Designing a nanobody against a CENP-V/GFA domain

A tryptophan, with its broad aromatic face, sits on a strand of the target, a CENP-V/GFA domain-containing protein from the fungal group leotiomyceta. The binder is a nanobody, numbered sequentially rather than by an antibody scheme. All structures and outcomes here are computed predictions, presumably reasonable guesses rather than measured results.

Target sequence: MEGTCLCGAVTVTINDSELFSRPRGHLCHCLNCRKTASSAFGSNLAIESEKVTIKGAENMNVYADYDTTSGKCVRRHFCKTCGNPIQSIAEAYPGKTILKMGIFEKVMTPEWESFVKDRHPWISGLEGAVQFKAESGGEKV

Starting nanobody: QVQLVESGGALVQPGGSLRLSCAASGFFSRVLLMRWYRQAPGKEREWVAGMLTPFGMKSYEDSVKGRFTISRDDARNTVYLQMNSLKPEDTAVYYCNVYEGRDYWGQGTQVTVSS

In silico complex, binder last:
């Protein structure tokens, strides 16, 4: 499955034969994900970096973000021309990337939502998705 | 059918370490979430640690951060809780939980931290 940034300078290909049969998508309601997505929530895919190919990687800039719940750096990648968020790489999860799913035409149904304590009250929880109060894998609501 | 068996609970002194194990068997092919809970006498069961199984994303309750570590051995289908710098307030029955469309619980293992 392939996605491109708004200007087309960066192309992301997901090489995973189980992408829609074993989805790993999630929504995140924390303020940093809202800012990154410029949206009411972030739409993410947590995936092994080896399953992701990026063409035009030289057209990305990286913001090293230390303002994180873990206190560890999250490197936020975005297109330097159009500003489109592409991926976030966290020191806490070596060998993995969090793709920003807004660049893809087709997005799998999210399996969980994180930081639902920060979800806007006018947004309902996605039925069938695990609702985490804060971090993914943490306390369920 | 998923079956969970916890082990490793013991009596330890404050500042000591203990490793809990949770062996999972049965239809374990699509487990999304593996967690540890604990229940002290007269208290409600509380979440301690969790891990999303596809990628090992880990999370911890604030009072155990930096002291407890959740981990998984995929080959043995086993989840661990490494508990360091144990305190008397960590005394509880510890439960393994697995979520795969519904919650599955183990029988629990007793951890006692006392001098």
């Amino acid at each position: 499955m392939e996605g491109t940034c708004l200007c087309g300078a960066v192309t992301v290909t997901i090489n995973d034969s189980e992408l829609f049969s074993r989805p790993r998508g999630h929504l995140c309601h924390c303020l940093n994900c809202r800012k990154t997505a410029s949206s009411a929530f972030g739409s993410n895919l947590a995936i092994e970096s080896e399953k992701v190919t990026i063409k035009g990687a030289e057209n990305m800039n990286v913001y090293a973000d230390y303002d994180t719940t873990s206190g560890k750096c999250v490197r936020r990648h975005f297109c330097k021309t159009c500003g489109n968020p592409i991926q976030s790489i966290a020191e806490a999860y070596p060998g993995k990337t969090i793709l920003k799913m807004g660049i893809f035409e087709k997005v799998m149904t999210p399996e969980w939502e994180s930081f639902v304590k920060d979800r806007h009250p006018w947004i309902s929880g996605l039925e069938g998705a695990v609702q985490f109060k804060a971090e993914s894998g943490g306390e369920k609501v | 059918q998923v079956q969970l068996v916890e082990s490793g609970g013991a009596l330890v002194q404050p500042g000591g370490s203990l490793r809990l194990s949770c062996a999972a068997s049965g239809f374990f092919s699509r487990v999304l979430l593996m967690r540890w809970y604990r229940q002290a006498p007269g208290k409600e069961r509380e979440w301690v640690a969790g891990m999303l199984t596809p990628f090992g994303m880990k999370s911890y309750e604030d009072s155990v951060k930096g002291r407890f570590t959740i981990s998984r051995d995929d080959a043995r289908n086993t989840v661990y809780l490494q508990m360091n710098s144990l305190k008397p307030e960590d005394t509880a029955v510890y439960y393994c939980n697995v979520y795969e469309g519904r919650d599955y619980w183990g029988q629990g293992t007793q951890v006692t931290v006392s001098s």

Replaced residues belong to the binder, and the partners they touch belong to the target. Each mutant is built on and compared with the current lead, initially the starting nanobody, which the model cannot place reliably.

What do L32D in CDR1 and S59N in CDR2 do, when neither original residue has a known partner? The mutant is less likely to bind, by the model, and is dropped. Its position is also uncertain, so contacts offer no explanation.

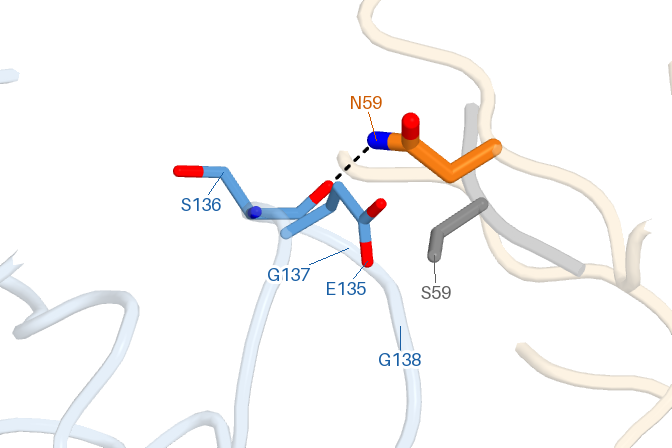
S59N near target E135 and S136, with the old side chain gray, the new one orange and target residues blue. The close-ups each come from a single predicted structure, whose polar contacts are dashed; only those that persist from model to model count as bonds in the text.

How do G50L and M57I fare, at two CDR2 positions also without established contacts? They are predicted to be deleterious. The binding geometry stays unresolved, and neither replacement can be singled out.

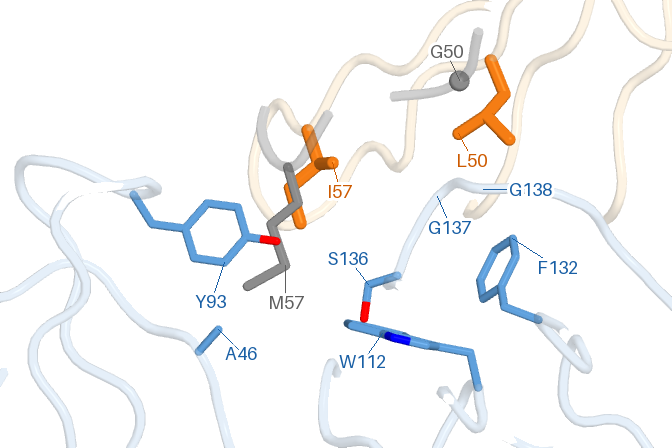
G50L and M57I with target Y93, W112 and F132.

What about R30N in CDR1 with G56D in CDR2, again without known partners? This mutant is expected to be a stronger binder and becomes the current lead. N30 grazes target R22, while D56 finds no lasting partner. Removing a positive charge near an arginine may help, though the replacements are not tested separately.

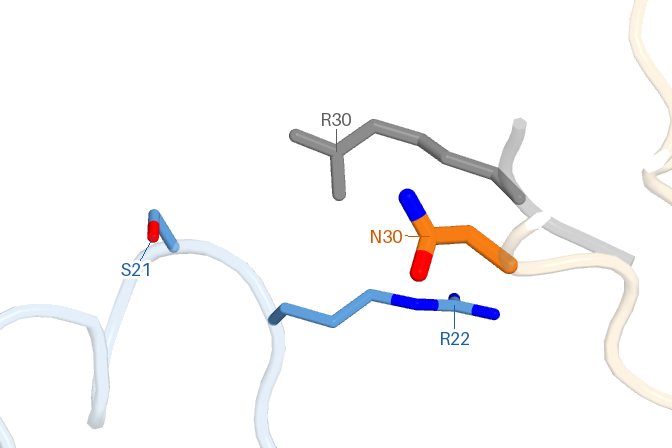
R30N beside target S21 and R22.

P54 in CDR2 rests against target R24 and W112, and D103 in CDR3 brushes K140. What follows from P54H with D103N? The pair is predicted to destabilize the complex greatly, and the model no longer settles on an arrangement. Histidine may be too bulky or polar, or the lost negative charge may matter.

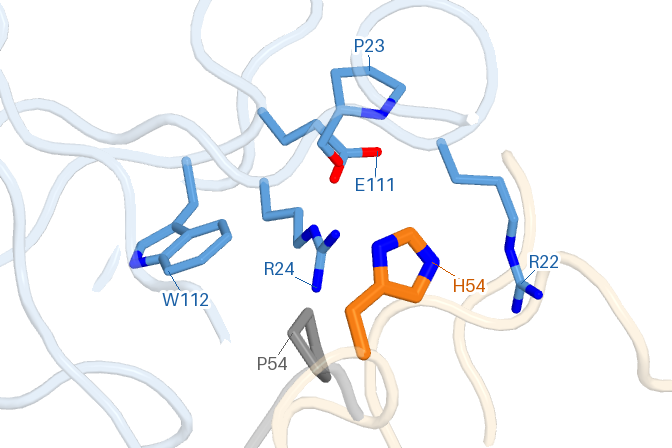
P54H with target R24 and W112.

L32 lies against target W112. How does its isomer do, in L32I? A weaker binder is expected, and its placement is unreliable. Isoleucine is equally hydrophobic but branches nearer the backbone, so shape probably matters here.

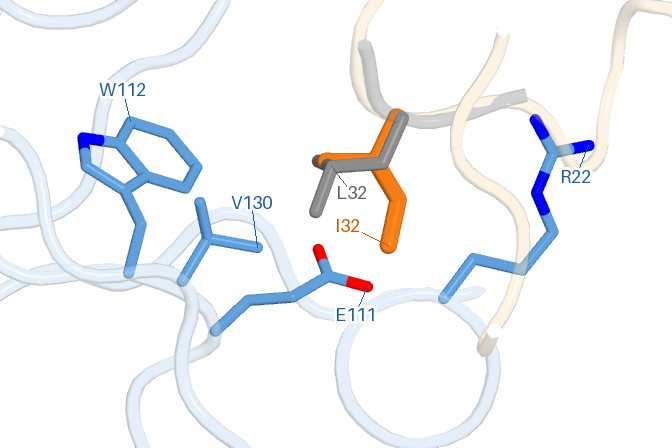
L32I with target W112 and V130.

L33 in CDR1 contacts target F132, G137 and K140. What does L33Q do? The mutant is far less likely to bind, by the model, with no clear docking position. A neutral amide plausibly gives up hydrophobic contact without gaining a charge pairing with the lysine.

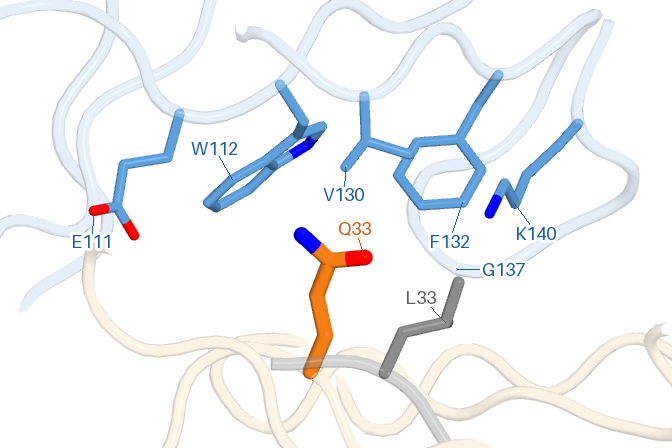
L33Q with target F132, G137 and K140.

P54 touches target R24 and W112, while its neighbor F55 lies against A46, I47 and K96. What happens with P54V and F55K together? The pair is predicted to be strongly deleterious, and the interface becomes undefined. A lysine on a largely nonpolar patch, near another lysine, is a plausible cause, but this pair alone cannot establish that.

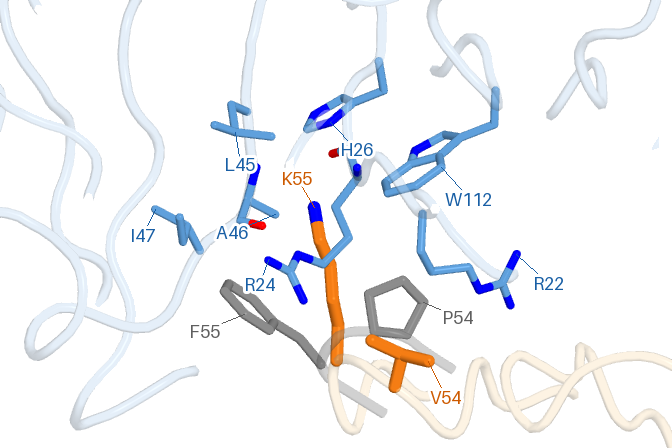
P54V and F55K, overlaid on the earlier design's pose, with target R24, A46 and W112.

In CDR2, L52 nestles against target W112, F132 and S136, and K58 skims Y93. What is the effect of L52W with K58Y? A much weaker binder is expected, with no dependable geometry. Tryptophan may crowd the target's aromatic rings, although Y58 could also contribute.

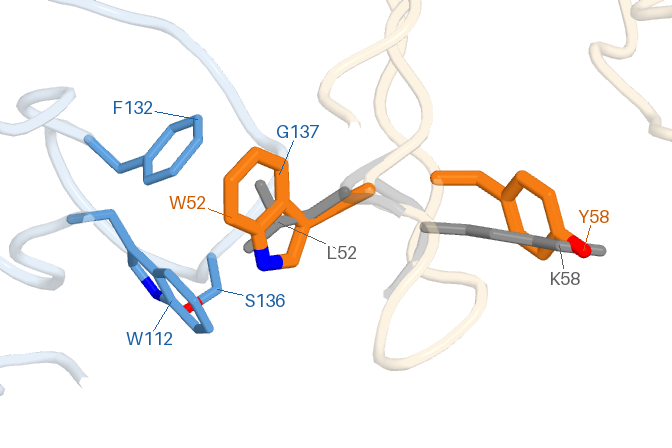
L52W and K58Y with target W112, F132 and S136.

How does F55D behave, at the position touching target A46, I47 and K96? It is predicted to destabilize the complex severely, and the model cannot place the mutant. Despite the nearby lysine, this patch seems to need a hydrophobic side chain.

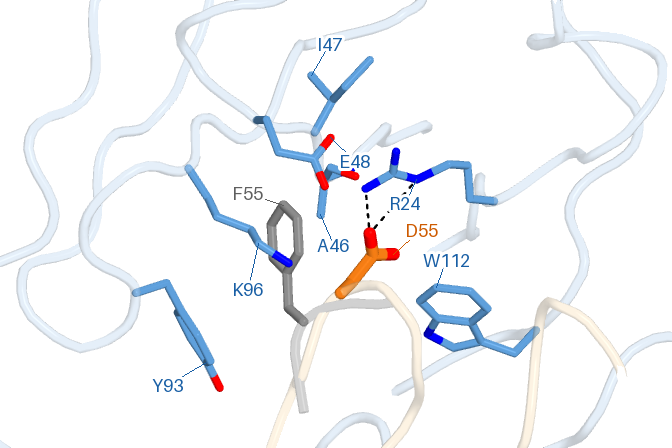
F55D with target A46, I47 and K96.

G50 lightly touches target G137, and S59 hydrogen-bonds to E135. What comes of G50S with S59K? Binding is less likely, by the model, and the arrangement is uncertain. Lysine could in principle pair with the glutamate, but losing serine's hydrogen bond or crowding position 50 may cost more.

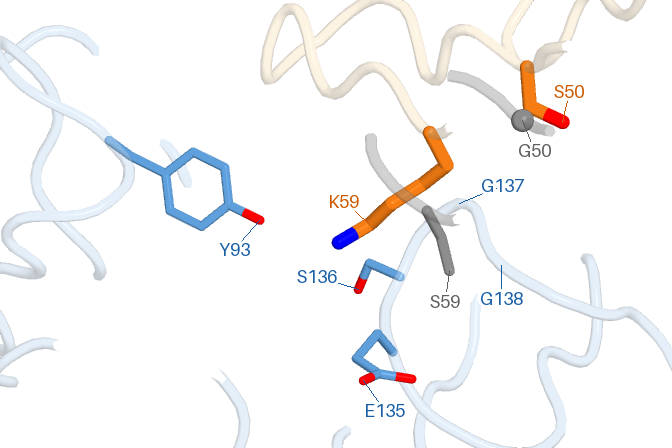
G50S and S59K with target E135 and G137.

What does P54V do alone, where proline meets target R24 and W112? It is predicted to be beneficial and is carried forward. Valine keeps both contacts, and binder F55 now reaches target Y93, perhaps because the loop is freed from proline's constraint. This points to F55K as the problem in the earlier pair.

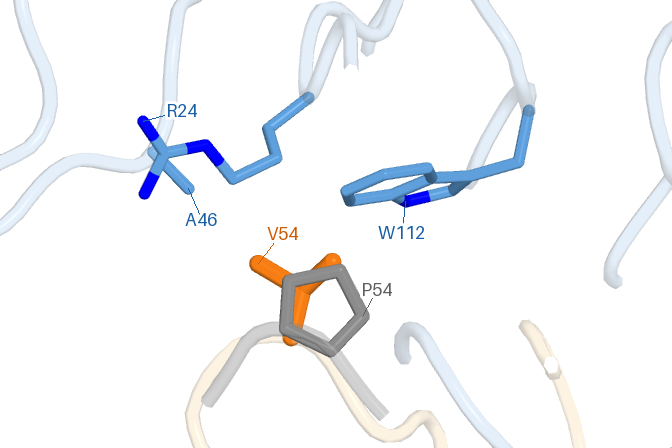
P54V with target R24, A46 and W112.

What does L33D do to the position beside target F132, G137 and K140? The replacement is predicted to stabilize the complex and joins the current lead. D33 still touches F132 and forms a salt bridge with K140. Binder L32 gains target V130, and binder R35 hydrogen-bonds to the backbone of G137 and G138. Charge pairing probably supplies what glutamine could not.

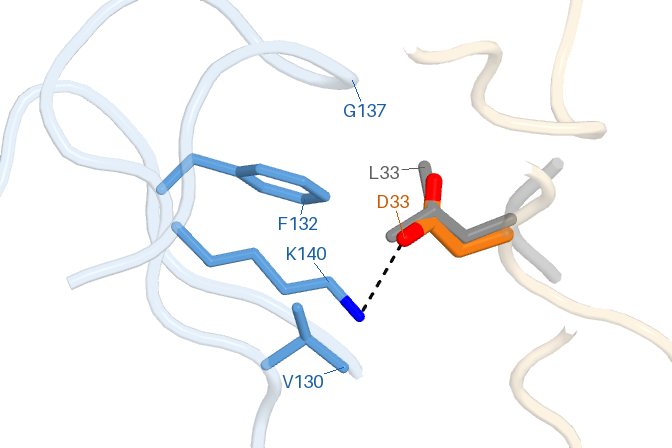
L33D with target F132 and K140.

F55 now contacts target A46, I47, Y93 and K96. How does F55L compare? It is predicted to be neutral, and the current lead stands. Leucine keeps all but Y93, while binder L52 gains target G137 and D33 loses F132. An aromatic ring appears dispensable if the side chain stays hydrophobic.

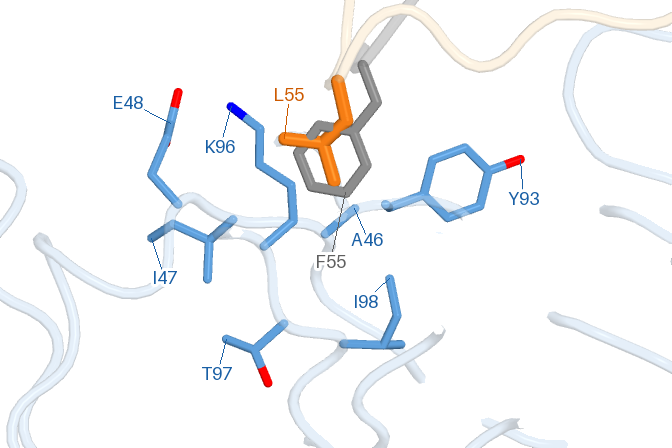
F55L with target A46, I47, Y93 and K96.

What if F55L comes with M57A, whose methionine leans on target Y93? This mutant is more likely to bind, by the model, and both replacements are kept. L55 touches A46, Y93 and K96, and A57 retains Y93. Binder N30, L52 and V54 gain target R22, G137 and A46, respectively, though D33 loses F132 and D103 loses a salt bridge to K140. Since F55L alone is predicted to be neutral, alanine likely makes the difference, perhaps by letting the loop sit closer.

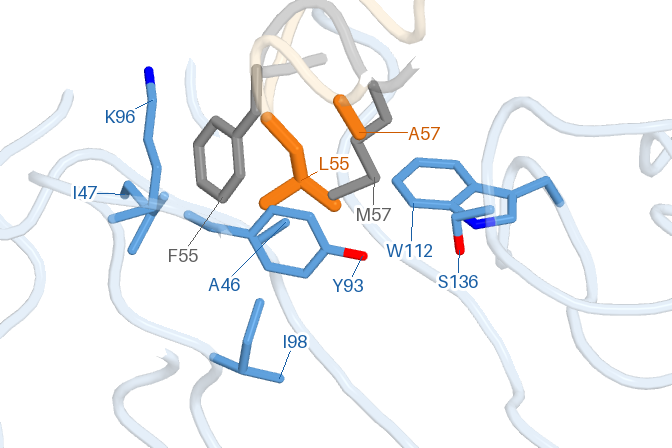
F55L and M57A with target A46, Y93 and K96.

D33 pairs with target K140, and A57 touches Y93. What results from D33N with A57G? The mutant is expected to be a far weaker binder, and its placement becomes unreliable. It gives up both a charge and a methyl group, and either loss could be responsible.

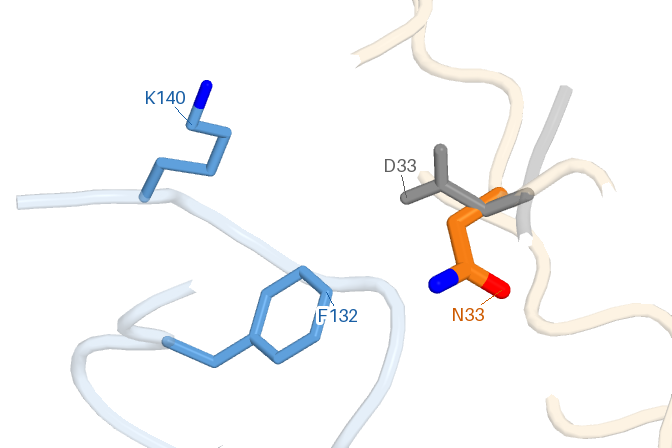
D33N with target F132 and K140.

N30 hydrogen-bonds to the backbone of target S21 and touches R22 and P23, while L52 meets W112, F132, S136 and G137. How do N30D and L52Q fare? They are predicted to be strongly deleterious. D30 forms a salt bridge with R22, and Q52 keeps all but G137. The binder shifts, however: L32 trades target W112 and V130 for E111, L55 trades K96 for W112, and A57 gains S136. A polar amide between aromatic rings may be costly, though D30 could also drive the shift.

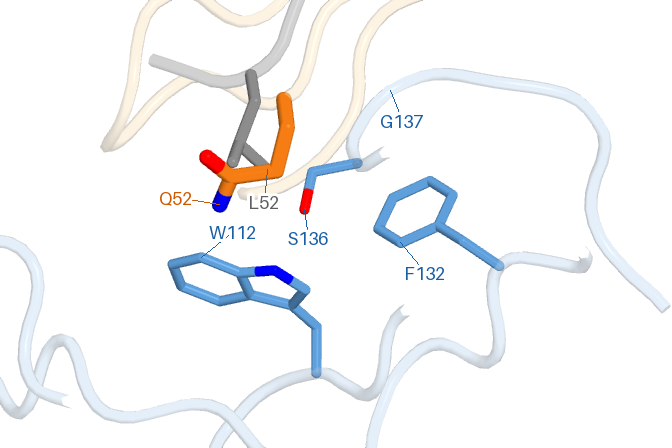
L52Q with target W112, F132 and S136.

Neither V31 in CDR1 nor T53 in CDR2 has a persistent partner. What do V31A and T53V do? The pair is predicted to stabilize the complex and is kept. A31 only grazes target P23, and V53 still has no partner. Binder L32 gains target P23 and F132, and L55 gains I98, while V54 loses W112. The effect is probably indirect, through loop shape, and cannot be assigned to either replacement.

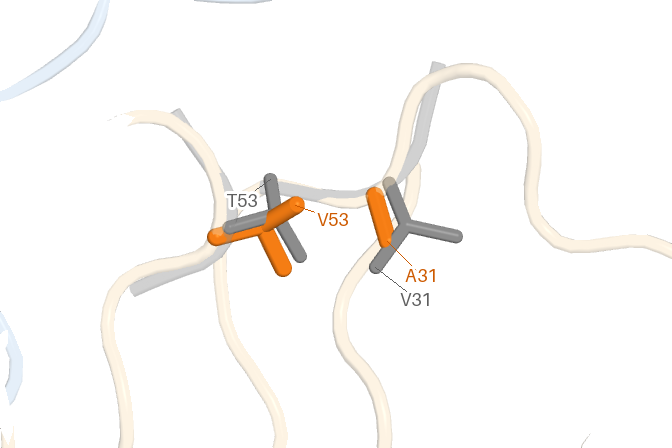
V31A and T53V, with no target residue close enough to be drawn.

This mutant is the best overall, with a confidently modelled interface, and is expected to be a far stronger binder than the start. It carries R30N, V31A, L33D, T53V, P54V, F55L, G56D and M57A.

Final nanobody: QVQLVESGGALVQPGGSLRLSCAASGFFSNALDMRWYRQAPGKEREWVAGMLVVLDAKSYEDSVKGRFTISRDDARNTVYLQMNSLKPEDTAVYYCNVYEGRDYWGQGTQVTVSS

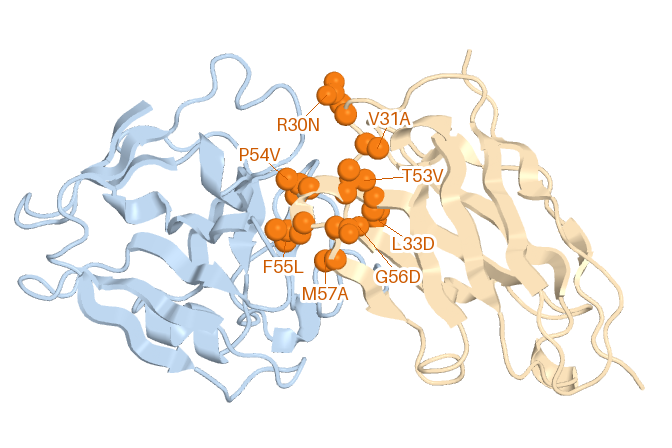
The final complex, with the target pale blue, the binder pale orange and side chains that differ from the start as orange spheres.

The predictions favor a hydrophobic center, with binder L32 and L52 against target W112 and F132. Beside it, they favor valine at binder position 54 near target A46, a hydrophobic residue at 55 against A46, Y93, K96 and I98, and a small alanine at 57 against Y93.

At the edges, they favor aspartate at binder position 33 for target K140, and retain hydrogen bonds from N30 to the S21 backbone and from S59 to E135. Binder R35, W47 and Y99 also contact the target, at G138, E139 and V130 respectively, but are never varied.

The predictions argue against charge at binder position 55, isoleucine at 32 and glutamine at 33. Less firmly, because these come only in pairs, they disfavor tryptophan or glutamine at 52, histidine at 54, glycine at 57 and anything larger than glycine at 50. A new salt bridge appears worth having only if the hydrophobic center stays intact.